# Side-chain chemistry at an antibody interface with a sigma-70 region 2 domain

A surface that mixes positive charges, polar groups and exposed hydrocarbon poses a chemical problem: a binder must cover the nonpolar parts without stranding the polar ones away from water. Here that surface belonged to an RNA polymerase sigma-70 region 2 domain-containing protein from Bacillaceae, and the binder was an antibody Fv. All structures and binding effects were computed rather than measured, and may be mistaken.

Target sequence: MQFEQLATQYTPMIHRIMNKLHIYKNKEDYHQIGLIALWEAHTKFDSAKGAFPPYAYSYIQGRILNALTKDAAFSDKPS

Starting Fv: VH: EVQLVESGGGLVQPDGSLRLSCAVSGYSINSRYGSNWIRQTPGKGLEWVASVNGVGNAAYNPSVKGRITISRDGSKNTFYLQMNSLRAEDTAVYYCAKDRNTPDGYGFDVWGQGTLVTVSS VL: DIQLTQSPSSLSASVGDRVTITCRASKSVSDDFASDLNWYQQKPGRAPKLLIYAASTLQSGVPSRFSGSGSGTHFTLTISSLQPEDFATYYCQQDLRPPYTFGQGTKVEIK

Co-folded model of the target and the binder:
């Protein structure tokens, strides 16, 4: 499966995660972080250990939350 | 054990102000779990008021926007509801709640006991 | 906004009866990955208690006589054999998108 097809399929999941984290500003930046996290989850996933959707969810959520923590001052200040 | 405890309810005059607190133990409010306020009246039932995530991003019910602010102090593991310009329709029991925020679903899985806010003339 | 309407508003049933409560959403609360529809039980003087999340998944510690089903805009909560402790008001709730909303409640009374 090419990543573009995977990204299209999982875009609703990324949006769901962003909504639950109350991300209403800089949505495009966080969506891209979600796509990068999806790619990383895809490359690391071991199908012998479970299903990809719940693995991807946890991976993407963790990465977006970490980015929220780091990015709190990003839009207003040099880093 | 996860526990949420509300405080700060009471009687307040119309157009007055009140701050509710929710002290959290058993998990960190800086985590992936959201911090939520839900209120309940006999006439309106259960109504979501506001939520805030672990970094301070908040969402509000349009019915309270501009008058009510959710905030948090991660160092005290406590989140708050600042209520201004209070009206009779704000009279309710206010609950604080944790959401699940797991790969298999959401929902408000642990609630406090509730605190009563009464707005009277 | 997504409005939730429950049916019936109230019902009376005997211990051992099968009880079914429905919840209709004004817009779909489902996508390819989940249905964002939850069920709560509330007893007088107490906070709501989560029973079912993601339409059909039983919260830990909830008796197996409770079950949920449905997708899209139509959902049900079923109590397969009503017990005396099940006297309560039941609420559905969506958390797909803000404002998060609750149904108006269904009061279950034991005959």
């Amino acid at each position: 499966m090419q990543f573009e097809q995977l990204a299209t399929q999982y875009t609703p999941m990324i949006h769901r995660i962003m909504n639950k984290l109350h991300i209403y500003k800089n949505k495009e930046d966080y969506h891209q972080i979600g796509l990068i996290a999806l790619w990383e989850a895809h490359t690391k996933f071991d199908s012998a250990k479970g299903a990809f959707p719940p693995y991807a969810y946890s991976y993407i959520q963790g990465r977006i939350l970490n980015a929220l923590t780091k990015d709190a001052a990003f839009s207003d200040k040099p880093s | 054990e996860v526990q949420l405890v509300e405080s700060g309810g009471g009687l307040v005059q119309p157009d007055g102000s009140l701050r509710l607190s929710c002290a959290v133990s058993g998990y960190s409010i800086n985590s992936r779990y959201g911090s939520n306020w839900i209120r309940q009246t006999p006439g309106k039932g259960l109504e979501w008021v506001a939520s805030v995530n672990g970094v301070g991003n908040a969402a509000y019910n349009p019915s309270v926007k501009g008058r009510i602010t959710i905030s948090r102090d991660g160092s005290k593991n406590t989140f708050y509801l600042q209520m201004n310009s209070l009206r009779a329709e704000d009279t309710a029991v206010y609950y604080c709640a944790k959401d699940r925020n797991t790969p298999d679903g959401y929902g408000f899985d642990v609630w406090g006991q509730g605190t009563l806010v009464t707005v009277s003339s | 906004d997504i409005q939730l309407t429950q049916s019936p508003s109230s019902l009376s049933a005997s211990v051992g009866d099968r009880v079914t409560i429905t919840c209709r959403a004004s817009k779909s609360v489902s996508d390819d990955f989940a249905s964002d529809l939850n069920w709560y039980q509330q007893k007088p003087g107490r906070a709501p208690k989560l029973l079912i999340y993601a339409a059909s998944t039983l919260q830990s510690g909830v008796p197996s006589r409770f079950s949920g089903s449905g997708s899209g805009t139509h959902f049900t909560l079923t109590i397969s054999s009503l017990q005396p402790e099940d006297f309560a008001t039941y609420y559905c709730q969506q958390d797909l998108r803000p404002p998060y909303t609750f149904g108006q409640g269904t009061k279950v009374e034991i005959k």

Numbering is sequential along each chain. Antibody residues are marked HC (heavy chain) or LC (light chain), and unmarked residues belong to the target.

Initially, CDR-H2 lay against Leu21, His22, Tyr24 and Leu68, CDR-H3 gathered around Tyr57, and two CDR-L1 aspartates paired with Arg16. Each variant was made from, and compared with, the best design so far, called the working design.

## HC Asn101 to Glu

HC Asn101, in CDR-H3, hydrogen-bonded to Tyr57 and Gln61. With glutamate in its place, computed binding was essentially unchanged, and the mutation was not kept. The glutamate found no steady partner, the pose shifted, and HC Tyr106 stopped packing against Tyr57. These losses did not explain the neutral result.

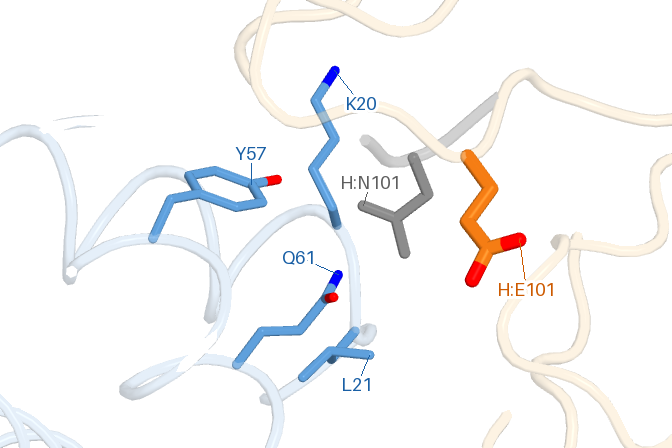
HC Asn101 to Glu near Tyr57 and Gln61, with the old side chain gray, the new one orange and target residues blue. Only one of the repeated predictions is pictured each time, with dashes for its possible hydrogen bonds; the discussion ignores those that don't recur across predictions.

## HC Asn57 to Trp

In CDR-H2, HC Asn57 touched only His22 before its mutation to tryptophan. The variant was superior by the score and became the working design. The indole spread along the loop from His22 to Lys25 and reached Tyr30 and Leu68, probably burying surface that a small amide could not cover.

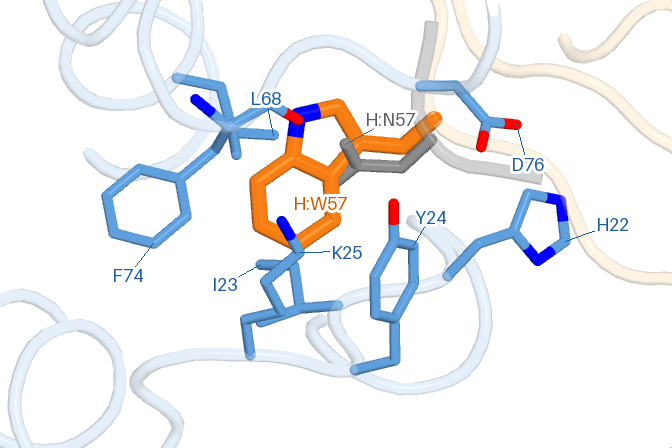
HC Asn57 to Trp, with His22, Ile23, Tyr24, Lys25 and Leu68.

## LC Phe33 to Lys

Lysine replaced LC Phe33, a CDR-L1 residue resting on Gln9, Tyr10, Pro12 and Met13. Computed binding went down sharply, and phenylalanine stayed. The complex could not be modelled reliably, so any explanation is tentative, but a positive charge may have been unwelcome near Arg16.

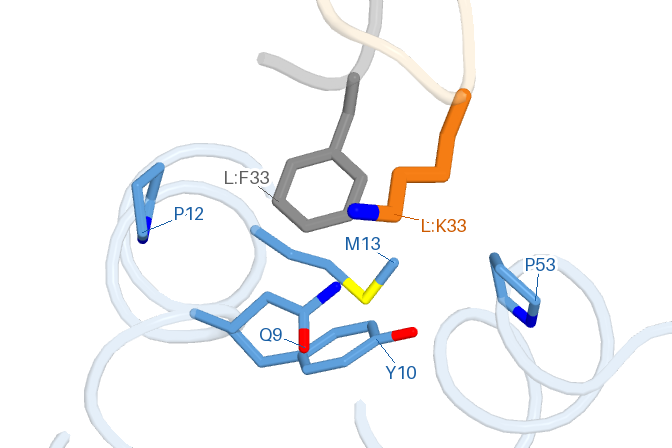
LC Phe33 to Lys, with Gln9, Tyr10, Pro12 and Met13.

## HC Arg32 to Leu and HC Trp57 to Tyr

HC Arg32 of CDR-H1, which grazed Gln61 and Leu65, became leucine, while the loop-spanning HC Trp57 became tyrosine. The pair was predicted to impair binding and was discarded. Leucine met Leu65, but tyrosine retained only His22 and Ile23. Reduced coverage by the smaller ring was a plausible cause, though neither mutation was tested alone.

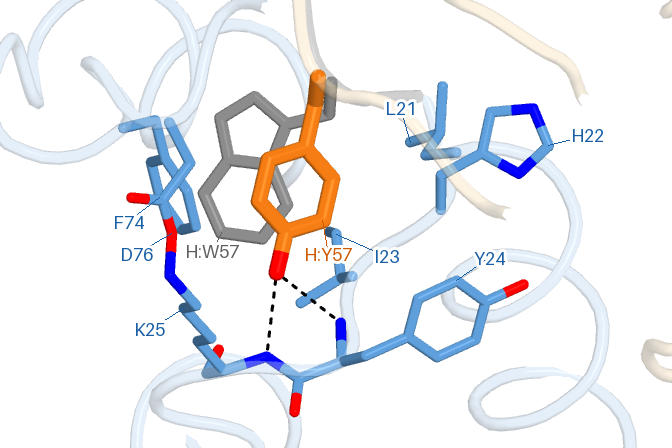
HC Trp57 to Tyr beside the target loop from His22 to Lys25.

## HC Tyr106 to Trp and LC Asp36 to Gln

HC Tyr106 lay against Arg16, Lys20 and Tyr57, hydrogen-bonding to the last, and LC Asp36 formed salt bridges with Arg16 and Lys20. With tryptophan and glutamine respectively, the variant was expected to be a weaker binder and was set aside. Tryptophan preserved the tyrosine's contacts, whereas glutamine only brushed Arg16. The lost charge pairing probably outweighed a new contact between LC Leu96 and Arg16.

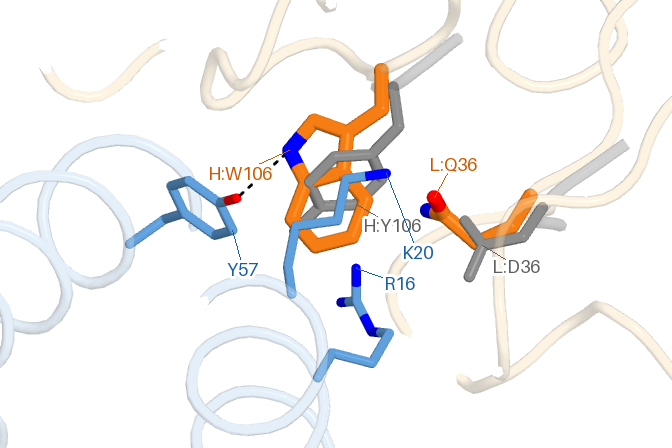
HC Tyr106 to Trp and LC Asp36 to Gln, with Arg16, Lys20 and Tyr57.

## HC Arg32 to Lys and HC Pro103 to Tyr

Lysine replaced HC Arg32, at the fringe of Gln61 and Leu65, and tyrosine replaced HC Pro103, which sat on Pro54 and Tyr57. Computed binding went up, and both mutations were carried forward. Lysine settled against Gln61, while tyrosine added Met13 and Pro53 to the proline's contacts. A broad ring likely suited this nonpolar patch, although the lysine may also have contributed.

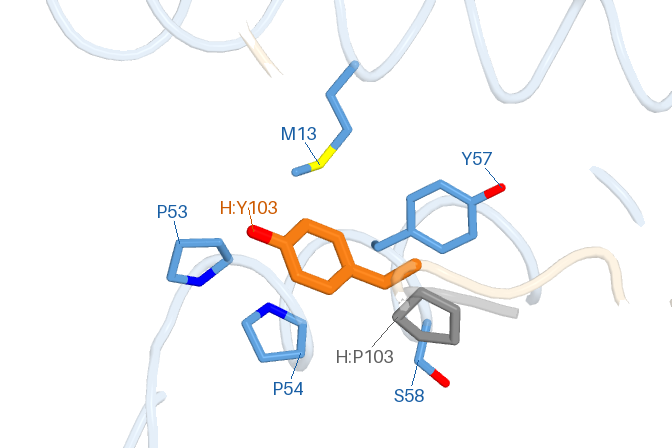
HC Pro103 to Tyr, with Met13, Pro53, Pro54 and Tyr57.

## HC Asn53 to Ser and HC Trp57 to Ile

HC Asn53, hydrogen-bonded to the Leu21 backbone, became serine, and HC Trp57, covering His22 to Lys25 and Leu68, became isoleucine. The variant was inferior by the score and was dropped. Serine touched Leu21 without the hydrogen bond, and isoleucine gained Phe74 but gave up Ile23 and Lys25. Either loss could have loosened the hold on the loop.

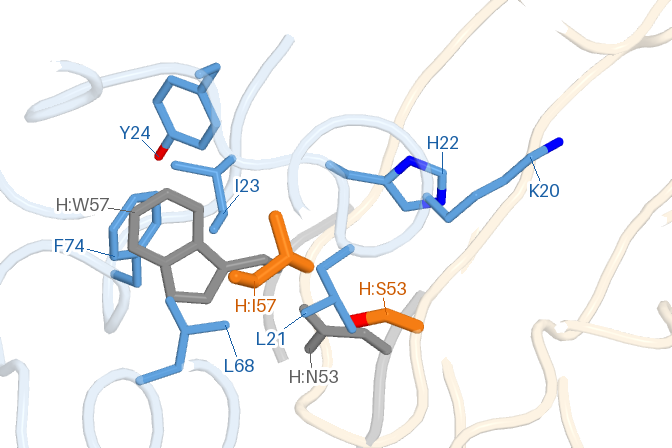
HC Trp57 to Ile and HC Asn53 to Ser, with Leu21, His22, Tyr24 and Phe74.

## HC Ser51 to Leu and LC Asp36 to Ala

This variant put leucine at HC Ser51, which touched His22, and alanine at LC Asp36, then paired with Arg16. It was predicted to impair binding and was not adopted. Leucine still met His22, but HC Trp57 and HC Ala59 no longer did, and alanine had no stable contact. Despite gains elsewhere, the missing salt bridge or crowding at His22 may have dominated.

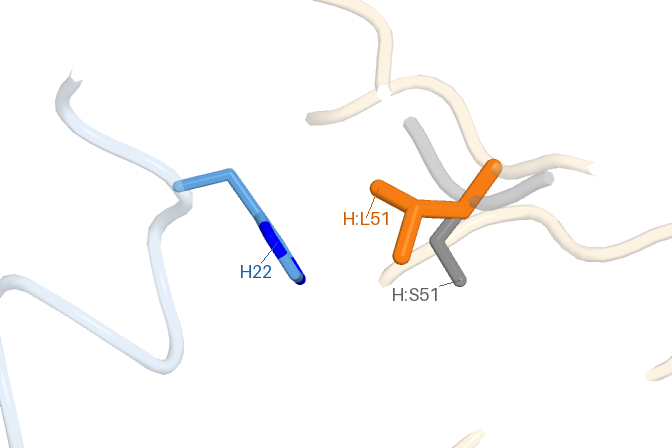
HC Ser51 to Leu beside His22.

## HC Ala58 to Leu and LC Asp36 to Gly

HC Ala58, in marginal contact with His22 and Tyr24, became leucine, and LC Asp36, the partner of Arg16, became glycine. Computed binding fell steeply, so the working design stood. Leucine remained marginal, and the salt bridge vanished. Glycine may also have made CDR-L1 more flexible, but the contacts alone did not explain so large a fall.

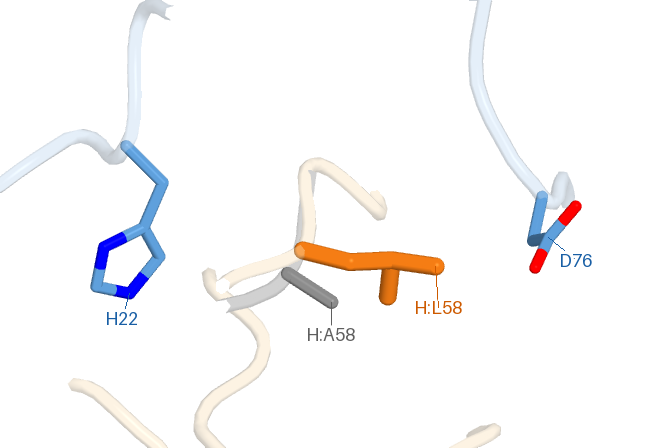
HC Ala58 to Leu, with His22 and Asp76.

## HC Val55 to Pro and HC Ala59 to Phe

Proline replaced HC Val55, which leaned on Leu68 and Thr69, and phenylalanine replaced HC Ala59, next to His22. The result was an expected weaker binder, and neither was retained. Proline contacted Leu65 and Leu68, phenylalanine reached nothing beyond His22, and HC Ser51 lost that histidine. Backbone restriction or added bulk could have disturbed CDR-H2.

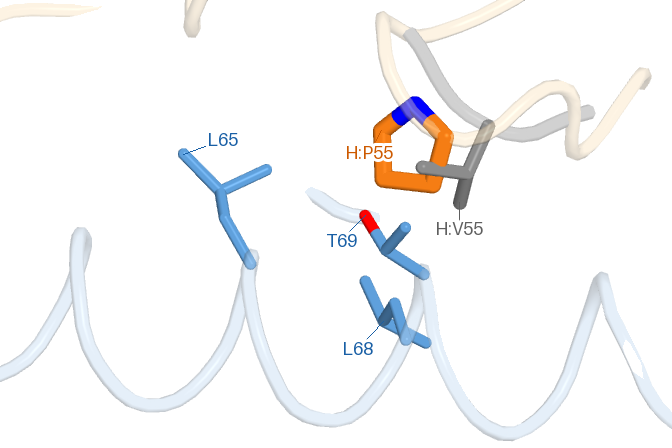
HC Val55 to Pro, with Leu65, Leu68 and Thr69.

## HC Tyr106 to Arg

HC Tyr106, lying against Lys20 and hydrogen-bonded to Tyr57, was mutated to arginine. This variant proved inferior by the score and was rejected. Arginine bonded to the Lys20 backbone but lost Tyr57 and brought its charge close to the lysine's, suggesting that repulsion outweighed the new bond.

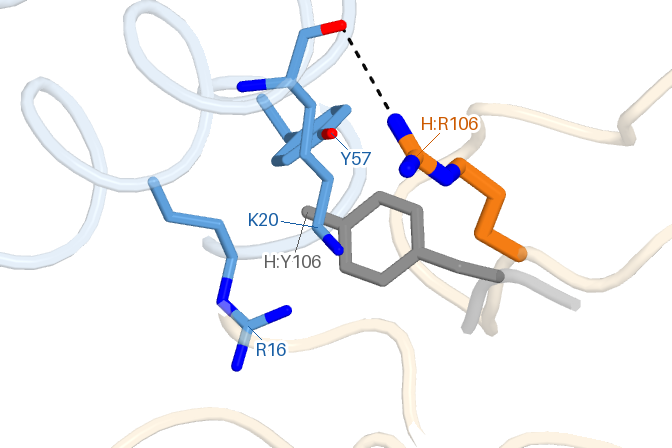
HC Tyr106 to Arg, with Arg16, Lys20 and Tyr57.

## HC Tyr103 to Phe

HC Tyr103 covered Met13, Pro53, Pro54 and Tyr57. Changing it to phenylalanine left computed binding about level, and tyrosine was kept. The same contacts persisted, implying that the ring mattered more than its hydroxyl.

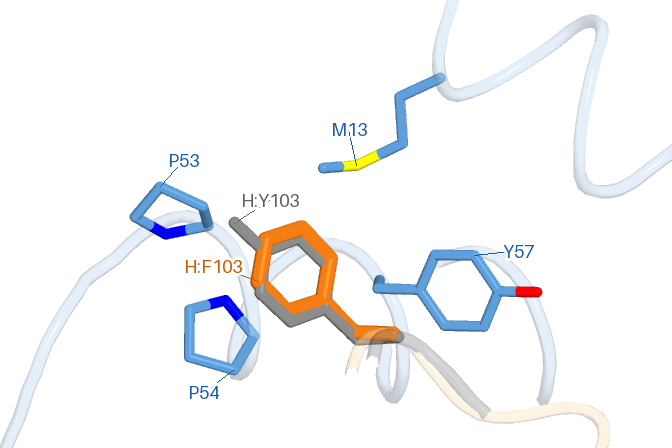
HC Tyr103 to Phe, with Met13, Pro53, Pro54 and Tyr57.

## HC Asn53 to Gly and HC Tyr103 to Arg

Glycine replaced HC Asn53, the partner of the Leu21 backbone, and arginine replaced HC Tyr103 on the patch around Pro54. Computed binding went down, and both were discarded. The pose shifted, glycine merely skimmed His22, and arginine bonded to Ser58 while losing Met13 and Pro53. The missing backbone bond and the reduced nonpolar coverage were both plausible causes.

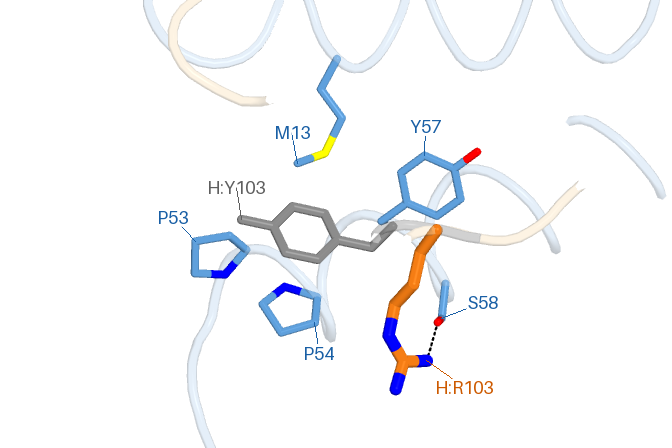
HC Tyr103 to Arg, with Met13, Pro54, Tyr57 and Ser58.

## HC Ala58 to Asp and HC Tyr106 to Phe

HC Ala58, at the edge of His22 and Tyr24, became aspartate, while HC Tyr106, touching Lys20 and bonded to Tyr57, became phenylalanine. The variant was comparable by the score and was not taken forward. Aspartate stayed peripheral, and phenylalanine kept Lys20 without the hydrogen bond. That bond therefore seemed dispensable, unless the aspartate compensated.

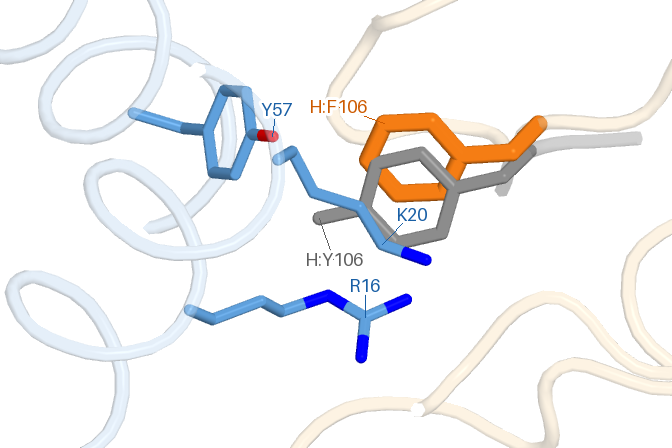
HC Tyr106 to Phe, with Arg16, Lys20 and Tyr57.

## HC Gly54 to Val and LC Pro98 to Ile

Neither HC Gly54 in CDR-H2 nor LC Pro98 in CDR-L3 had a lasting target contact. Their mutation to valine and isoleucine, respectively, was predicted to improve binding, and both entered the working design. Valine reached Thr69, while isoleucine made no steady contact. Added helix packing may have helped, but HC Lys32 lost Gln61, and HC Trp57 and HC Ala59 lost His22, leaving the gain only partly explained.

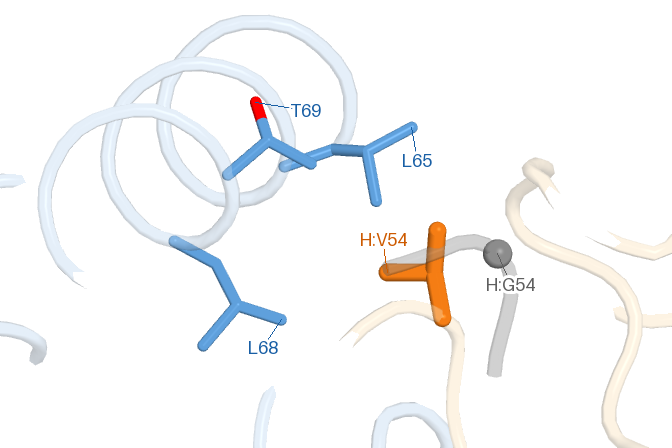
HC Gly54 to Val, with Leu65, Leu68 and Thr69.

## HC Gly34 to Ile and LC Phe33 to Pro

HC Gly34 of CDR-H1, without a steady partner, became isoleucine, and LC Phe33, on Tyr10, Pro12 and Met13, became proline. The variant was expected to be a stronger binder and became the working design. Isoleucine nestled against Leu21 and His22, and LC Tyr100 gained a hydrogen bond to His22. These gains perhaps outweighed the proline's lack of contacts and the loss of salt bridges from LC Asp31 to Arg16 and LC Asp95 to Lys20. The ring of LC Phe33 was thus expendable here, hinting that the earlier lysine suffered from its charge.

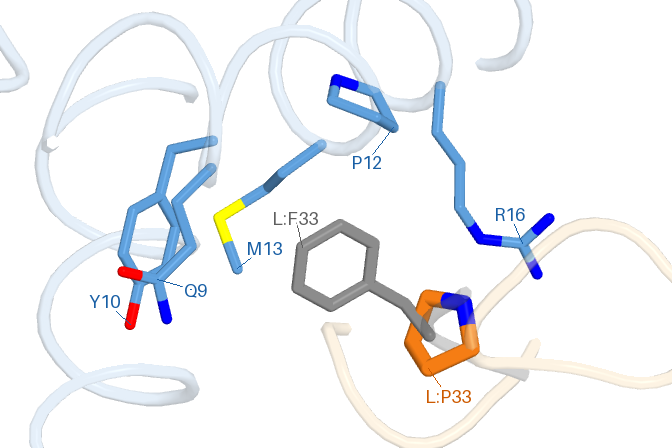
LC Phe33 to Pro, with Tyr10, Pro12, Met13 and Arg16.

## LC Ala34 to Asp and LC Asp95 to Glu

Aspartate replaced LC Ala34, which lightly touched Arg16, and glutamate replaced LC Asp95, whose backbone hydrogen-bonded to Lys20. Computed binding declined, and neither was kept. The backbone bond survived and the new aspartate lay against Arg16, but neither acid formed a salt bridge. Shielding an unpaired charge from water may have been costly, although the contacts gave no clear cause.

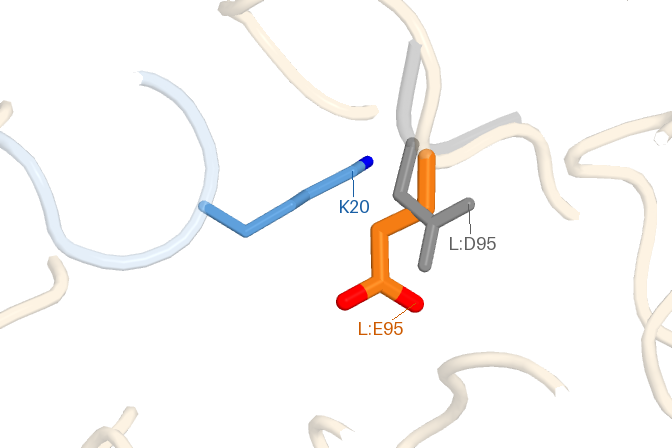
LC Asp95 to Glu beside Lys20.

## The accumulated mutations

The best design carried HC Arg32 to Lys, HC Gly34 to Ile, HC Gly54 to Val, HC Asn57 to Trp, HC Pro103 to Tyr, LC Phe33 to Pro and LC Pro98 to Ile. It was far superior to the start by the score, and its interface was predicted with confidence.

Final Fv: VH: EVQLVESGGGLVQPDGSLRLSCAVSGYSINSKYISNWIRQTPGKGLEWVASVNVVGWAAYNPSVKGRITISRDGSKNTFYLQMNSLRAEDTAVYYCAKDRNTYDGYGFDVWGQGTLVTVSS VL: DIQLTQSPSSLSASVGDRVTITCRASKSVSDDPASDLNWYQQKPGRAPKLLIYAASTLQSGVPSRFSGSGSGTHFTLTISSLQPEDFATYYCQQDLRIPYTFGQGTKVEIK

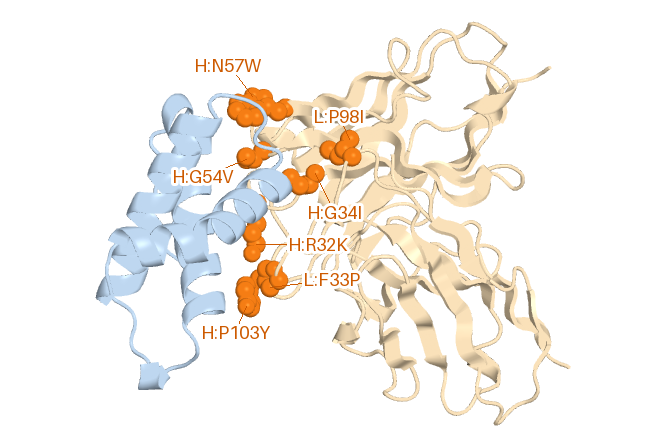
The final complex, with the target pale blue, the binder pale orange and side chains that differ from the start as orange spheres.

The predictions favored broad aromatic coverage: tryptophan at HC 57 across Ile23 to Lys25 and Leu68, tyrosine or phenylalanine at HC 103 over Met13, Pro53, Pro54 and Tyr57, and an uncharged ring at HC 106 beside Lys20. Branched nonpolar residues at HC 34, against Leu21 and His22, and at HC 54 and HC 55, on the Leu68 helix, also appeared suitable, though only paired mutations supported this.

Among polar contacts, the predictions favored LC Asp36 paired with Arg16 and Lys20, and HC Asn53 bonded to the Leu21 backbone. Every variant lacking either was inferior by the score, although each carried a second mutation. They disfavored positive charge at LC 33 or HC 106 and, less certainly, smaller residues at HC 57, arginine at HC 103, extra bulk at HC 51 or HC 59, and an added acid near Arg16 that formed no salt bridge.